The target is a DNA-directed DNA polymerase from Methanosarcina, possibly a single domain of it.

Target sequence: MLLKQLANGLDFEELVEKESVKSISRHGTFAEDTDDPVKVSGSLDLLIESVHGSLMKHSFLFKTVTLTVRFEDFSTYTRSRTLSIWTSDVFVIKRTAMQLLSEFTGRRKFRLVGVGVTKLRERDERQTLITDFP

Starting minibinder: MKKSDFKMSEVEFFFSKDGIDKIKEKDKYPYLPSENQLLSLFILLIITLAREEDLSKEEKKKNFEDLVKYFKSRGLSDEIINKLKEFFKELIQ

Here is the predicted structure of the unmutated complex.
């Protein structure tokens, strides 16, 4: 994870981790502001994998994906999308985050990107096992 | 004052024949070596293709088939490819 983050231009010191019963989010500041979609999508990919790792660690499902972007002029935007289903699928996080990212058109350089999930609940795997044993 | 939406024009470039050929030049993108690193980029490419105003639905489908061949050549599993196919179908409905 950390070596790949360096390869995508993210600074270790700027990688922010936030976990709570209400949300899990990760942010990163580029060492150099960038408009390269390969770097931006690659960096978000790494952040999404970190969010997903925390979901798996806590056995959480989520319903809302949130994207944060900050541009070179420090303007900051947050976009969210609430899904119709509860899920823990990393592909759903990736496609939703990329759809939100694609709403930003133009040529301004990104300074920071962030991704998170909200509307969390615990996965009920233990109740399934209990009902299997009379 | 510039009131155009933000554009990720390099992503839009990837749908042209020249752009697809440049993505295949793996030396240009040495920092994205794994399936996980490429997946978000490929998702972004699919979104950009789906939004292309100058292509018909059938032309989008043909271009997507070329992207699938490329994705397979980059080592994406059949499972992931099937997820990308279903996502693309949702986007062009």

All structures and binding outcomes here are computed predictions, not measurements.

Round 1: What happens when the binder takes Q37R and E90Y?

Result: The pair is predicted to be very damaging. Binder Gln37 originally rests against target Leu46, and binder Glu90 forms a salt bridge with target Arg95. The variant cannot be placed reliably on the target. Tyrosine lacks the charge for that bridge, but either swap could be responsible.

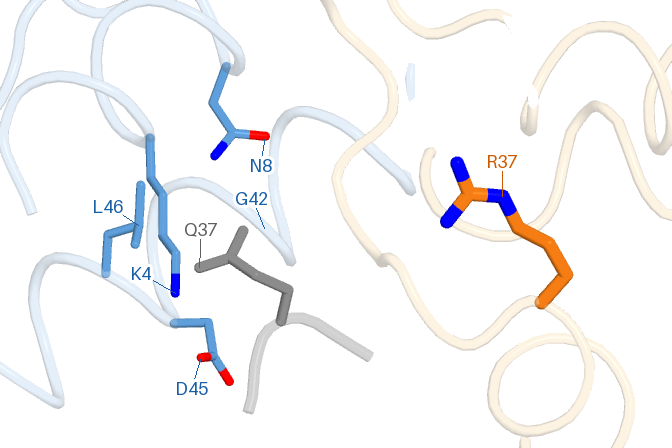
Q37R near target Gly42, Asp45 and Leu46, with the old side chain gray, the new one orange and target residues blue. Throughout, dashed lines are the polar contacts of just the one model drawn; only those that persist from model to model count as bonds in the text.

Round 2: How do the loop swaps F6L, K7R and Y31S fare?

Result: They score below the starting design. Binder Phe6 lies against target Phe104, Thr105 and Gly106, contacts that leucine loses. Binder Arg7 sits near target Arg107, where like charges may repel, and binder Ser31 gives up tyrosine's faint contact with target Val38.

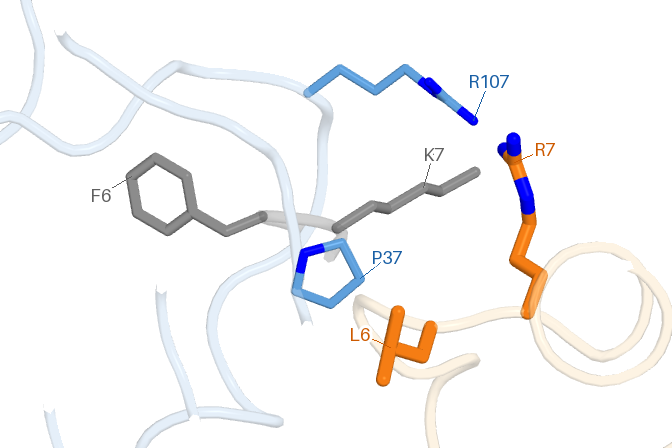
F6L and K7R, with target Pro37 and Arg107.

Round 3: What about K7P with R51E?

Result: The modelled interface deteriorates sharply. Binder Arg51 hydrogen-bonds to target Ser102, including its backbone, while binder Lys7 only grazes target Thr105. No dependable pose emerges for the variant. Glutamate cannot donate hydrogen bonds as arginine does, and proline restricts the loop, so both may contribute.

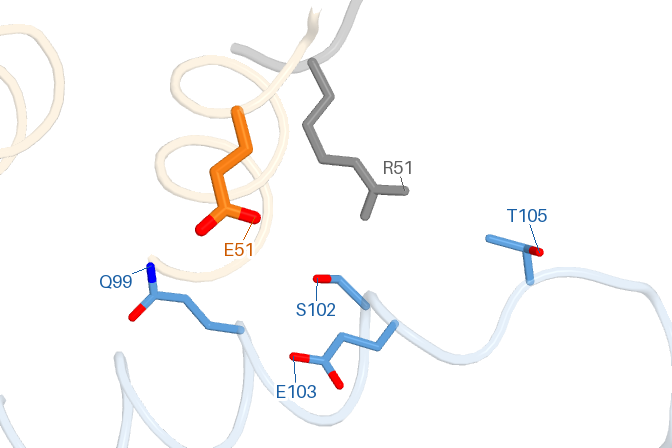
R51E, with target Gln99, Ser102 and Glu103.

Round 4: What does Y31N do alone?

Result: It is expected to hurt. Binder Tyr31 just brushes target Val38, whereas asparagine finds no lasting partner and the binder shifts. So faint a contact does not readily explain the decline.

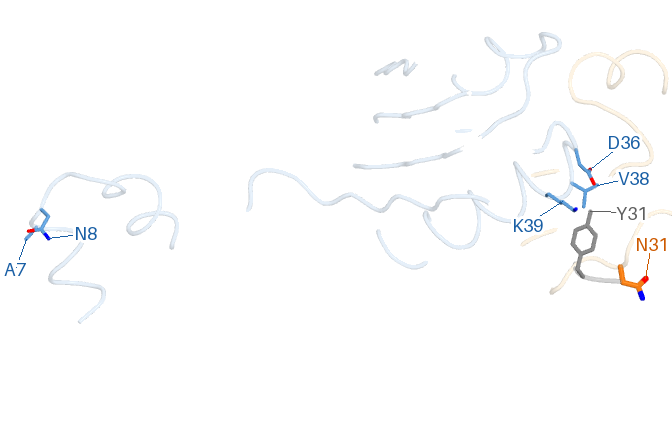
Y31N, with target Asp36, Val38 and Lys39.

Round 5: How does S40T, in the binder's third helix, turn out?

Result: It is predicted to boost binding, and this design becomes the current lead. Binder Ser40 hydrogen-bonds to target Asp45 and nestles against Asp45 and Met98. Threonine drops a backbone hydrogen bond but keeps the side-chain bond and the packing, and also reaches target Ser41. Nearby, binder Gln37 now meets target Gly42 and hydrogen-bonds to its backbone. The extra methyl group probably fills space while preserving the hydroxyl that suits aspartate.

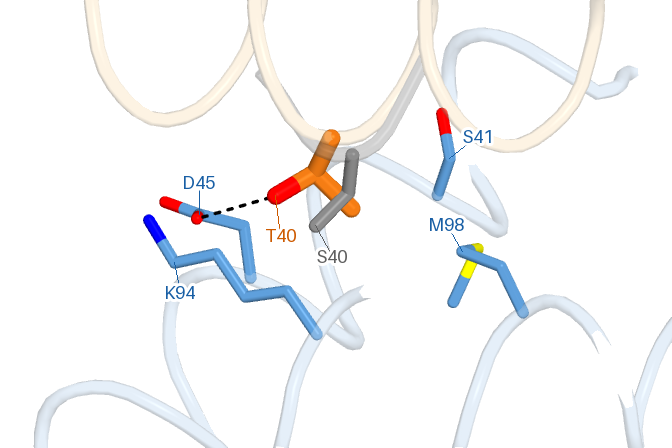
S40T, with target Ser41, Asp45, Lys94 and Met98.

Round 6: What comes of I43L?

Result: The swap is predicted to be tolerated, scoring about level with the current lead, and is not kept. Leucine touches the same target residues as isoleucine: Phe91, Lys94, Arg95 and Met98. This patch seems to accept either hydrophobic shape. Elsewhere, binder Phe14 loses contact with target Pro37.

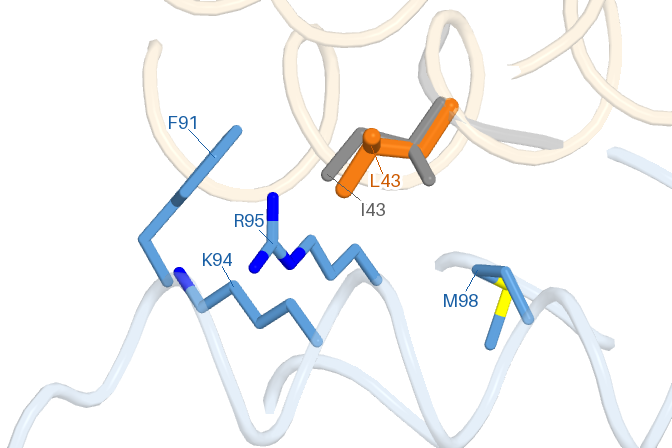
I43L, with target Phe91, Lys94, Arg95 and Met98.

Round 7: What is the effect of T40R?

Result: It is predicted to diminish binding greatly. Binder Thr40 fits among target Ser41, Asp45 and Met98, but with arginine there the binder has no convincing placement. Although arginine could in principle pair with aspartate, it is probably too large for this spot.

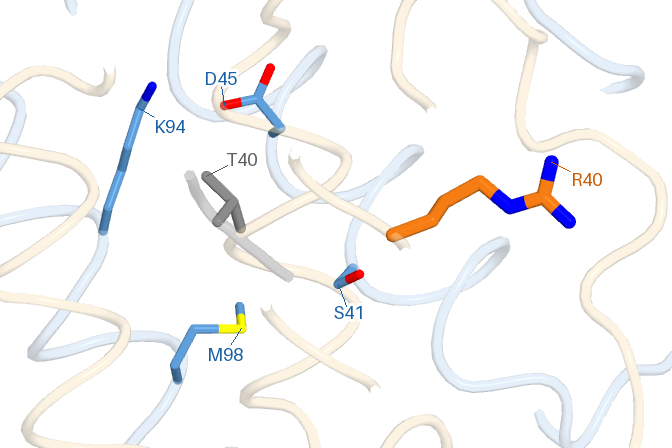
T40R, with target Ser41, Asp45, Lys94 and Met98.

Round 8: How do I43L, I47S and R51K behave together?

Result: The modelled interface improves, and all three join the current lead. Binder Leu43 keeps isoleucine's partners. Binder Ser47 still touches target Gln99 but leaves Met98, and binder Lys51 retains only the hydrogen bond to the target's Ser102 backbone.

The binder repositions, bringing its Leu44 against target Ser102 and its Leu91 against target Gln99, while its Leu84 draws away from target Phe91. Smaller side chains may let the helix settle differently, though no single swap can take the credit.

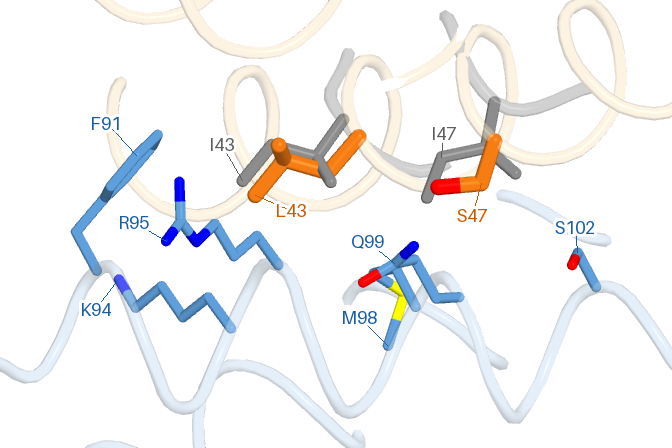
I43L and I47S, with target Phe91, Arg95, Met98 and Gln99.

Round 9: What follows from T40I, S47V and K51R?

Result: The variant scores far below the current lead, despite some added packing. In a shifted pose, binder Ile40 adds target Lys94, binder Val47 adds target Met98 and Ser102, and binder Arg51 leans on that same serine. However, isoleucine cannot make threonine's hydrogen bond to target Asp45, which may leave a charge poorly satisfied. Binder Gln37 also loses target Asp45, and binder Leu44 loses target Ser102.

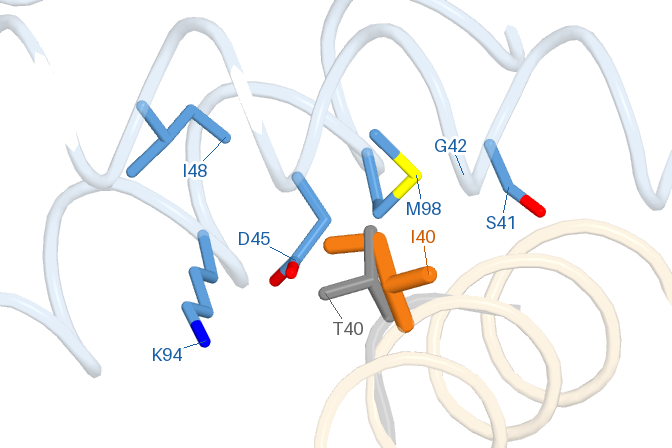
T40I, with target Ser41, Asp45, Lys94 and Met98.

Round 10: Where do S4Y, L39W and L43Q take the design?

Result: They are expected to hurt badly. In the current lead, binder Ser4 has no stable partner, binder Leu39 touches target Phe91, and binder Leu43 covers the patch from target Phe91 to Met98. The variant yields no trustworthy pose. Tryptophan may crowd the patch, and polar glutamine may cover it poorly.

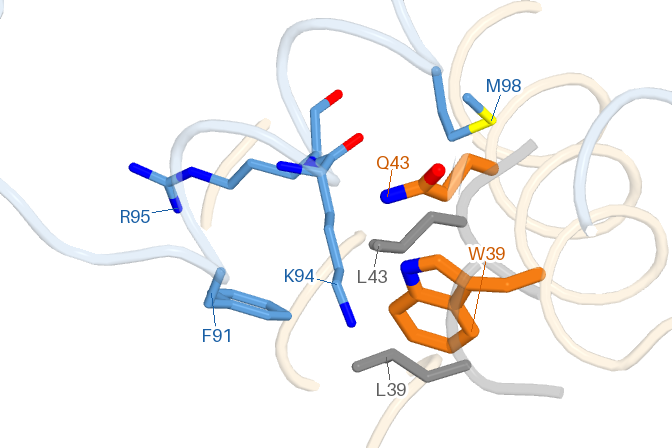
L43Q and L39W, with target Phe91, Lys94, Arg95 and Met98.

Round 11: What do N36S and L84I bring?

Result: The pair is predicted to be advantageous, and both are carried forward. Binder Asn36 hydrogen-bonds to target Glu49, whereas serine, in an adjusted pose, bonds to target Asp45, Glu49 and Lys94. Binder residue 84 only skims target Phe91 before and after. A compact hydroxyl fitting this charged cluster is the likelier explanation, but neither swap is tested alone.

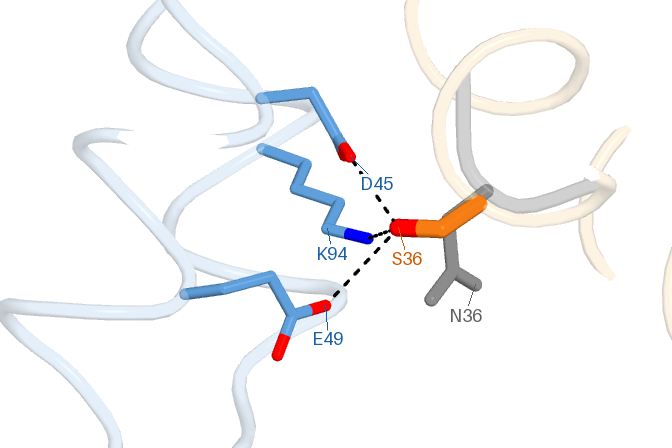
N36S, with target Asp45, Glu49 and Lys94.

Round 12: How about Y31K, Q37S and L41F?

Result: These swaps are predicted to diminish binding. Binder Gln37 hydrogen-bonds to the target's Gly42 backbone and lies along Gly42 and Asp45, while serine hardly reaches Asp45. As the pose moves, binder Phe41 keeps leucine's contact with target Val38 and adds Pro37. Binder residue 31 has no steady partner either way. Losing glutamine's reach is a plausible cost.

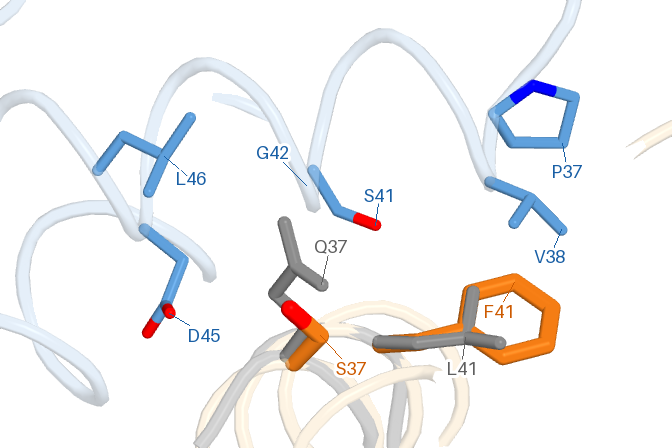
L41F and Q37S, with target Pro37, Val38, Gly42 and Asp45.

Round 13: What happens when T40R is paired with S47I?

Result: The modelled interface deteriorates severely. Binder Thr40 bonds to target Asp45 and binder Ser47 touches target Gln99, but the variant's placement is too uncertain to assign new contacts. Round 7 suggests that arginine alone could account for this.

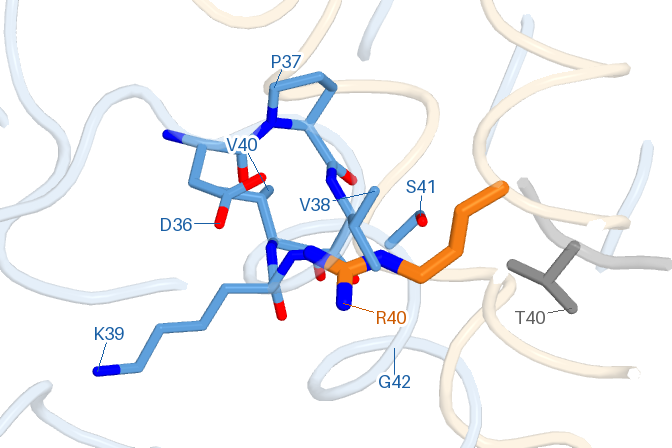
T40R, with target Val38, Ser41 and Gly42.

Round 14: How do F6Q, L41F and F87W compare?

Result: Predicted binding is about unchanged, and the current lead stays. Binder Phe6 has no persistent contact by now, whereas glutamine hydrogen-bonds to target Arg107. Binder Phe41 again adds target Pro37, and binder Trp87 lies on target Arg95 and Gln99 as phenylalanine does. The pose shifts and binder Glu90 loses its salt bridge to target Arg95, so gains and losses may cancel.

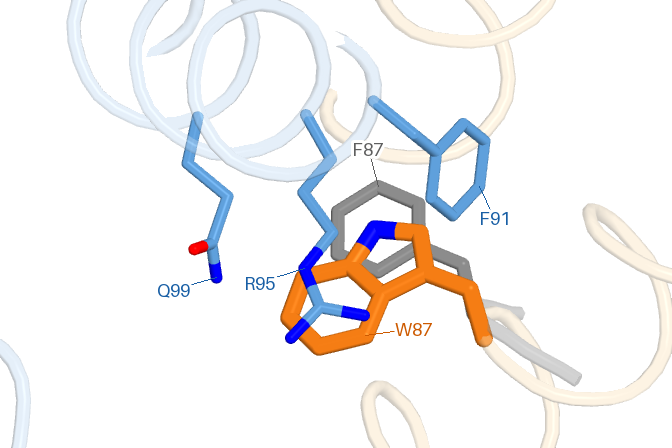
F87W, with target Phe91, Arg95 and Gln99.

Round 15: What do S4A, Q37F and S47V do?

Result: They score below the current lead. Binder Phe37 touches target Val38 and Gly42 but forfeits glutamine's hydrogen bond and its contact with target Asp45. Binder Val47 trades target Gln99 for Met98 and Ser102, while binder residue 4 stays unengaged. In the altered pose, binder Leu39 gains target Lys94 and binder Leu44 loses target Ser102. As in round 9, new packing may not repay a lost hydrogen bond.

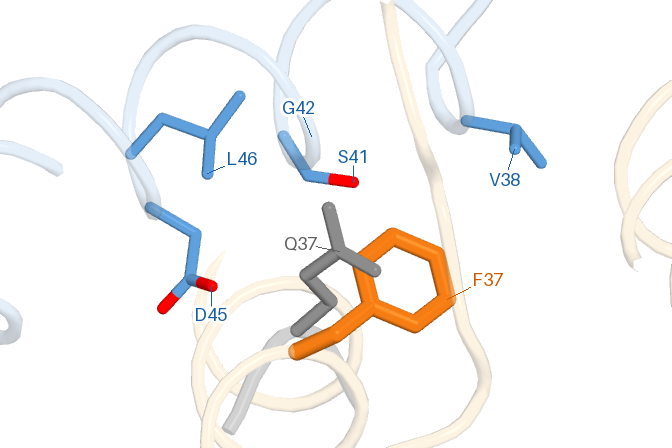
Q37F, with target Val38, Gly42 and Asp45.

Round 16: What about T40R alongside F87D?

Result: The combination is predicted to be highly damaging, and no reliable complex emerges. It removes both the binder's Thr40 hydroxyl, which bonds to target Asp45, and its Phe87 ring, which covers target Arg95 and Gln99. Since T40R alone fares so poorly, aspartate's share is unclear.

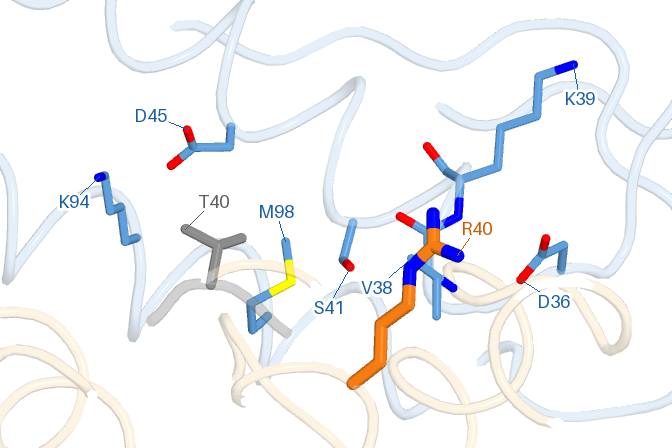
T40R, with target Ser41, Asp45, Lys94 and Met98.

Round 17: How does L41D fare?

Result: It scores far below the current lead. Binder Leu41 rests on target Val38, and the aspartate variant cannot be positioned with confidence. A short, charged side chain is probably a poor match for valine's hydrophobic surface.

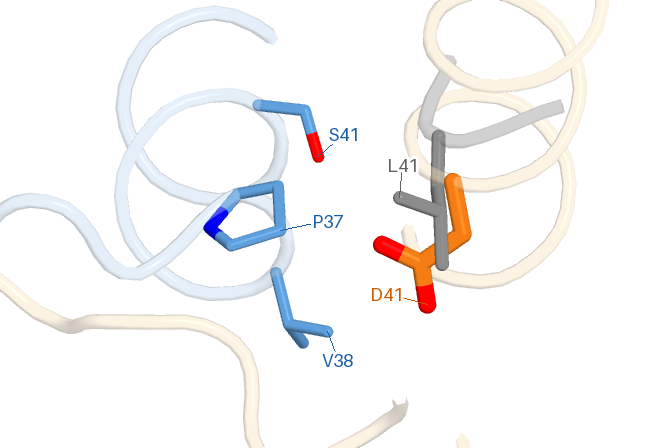
L41D, with target Pro37, Val38 and Ser41.

The best design overall comes from round 11 and carries N36S, S40T, I43L, I47S, R51K and L84I. It scores far above the start, and its interface is predicted with confidence.

Final sequence: MKKSDFKMSEVEFFFSKDGIDKIKEKDKYPYLPSESQLLTLFLLLISTLAKEEDLSKEEKKKNFEDLVKYFKSRGLSDEIINKIKEFFKELIQ

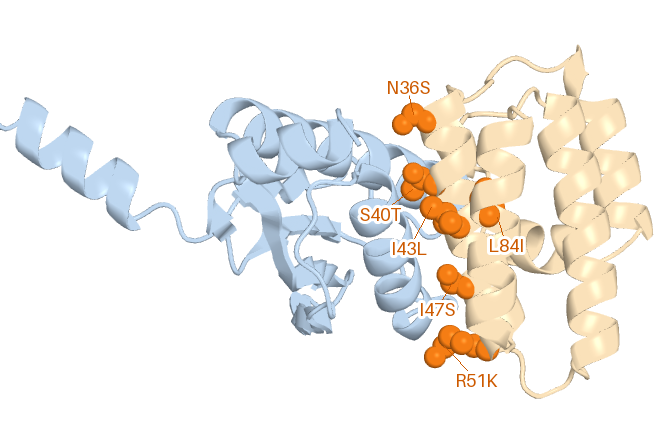
The whole final complex, with the target pale blue, the binder pale orange and side chains that differ from the start as orange spheres.

So what does this target want? The predictions favor polar groups on the binder's third helix facing the area around target Asp45. Binder Ser36 bonds to target Asp45, Glu49 and Lys94, and binder Gln37 is long enough to reach the target's Gly42 backbone. Binder Thr40, small and bearing a hydroxyl, has the clearest support because its gain comes from a single swap.

Around that center, the predictions favor medium-sized hydrophobic side chains: binder Leu39 and Leu43 at the target's Phe91 patch, binder Leu41 on target Val38, and binder Leu44 against target Pro37, Met98, Leu101 and Ser102. A small serine at binder position 47 appears to suit target Gln99, though the evidence comes only from combined swaps. From the fifth helix, binder Lys83 meets target Phe91, binder Phe87 lays a ring over target Arg95 and Gln99, binder Leu91 touches target Gln99, and binder Glu90 supplies a negative charge for target Arg95.

The predictions argue most directly against arginine at binder position 40, aspartate at 41 and, for less obvious reasons, asparagine at 31. Combined swaps also suggest avoiding changes that give up the hydrogen bonds of binder Gln37 or Thr40, even when they add packing.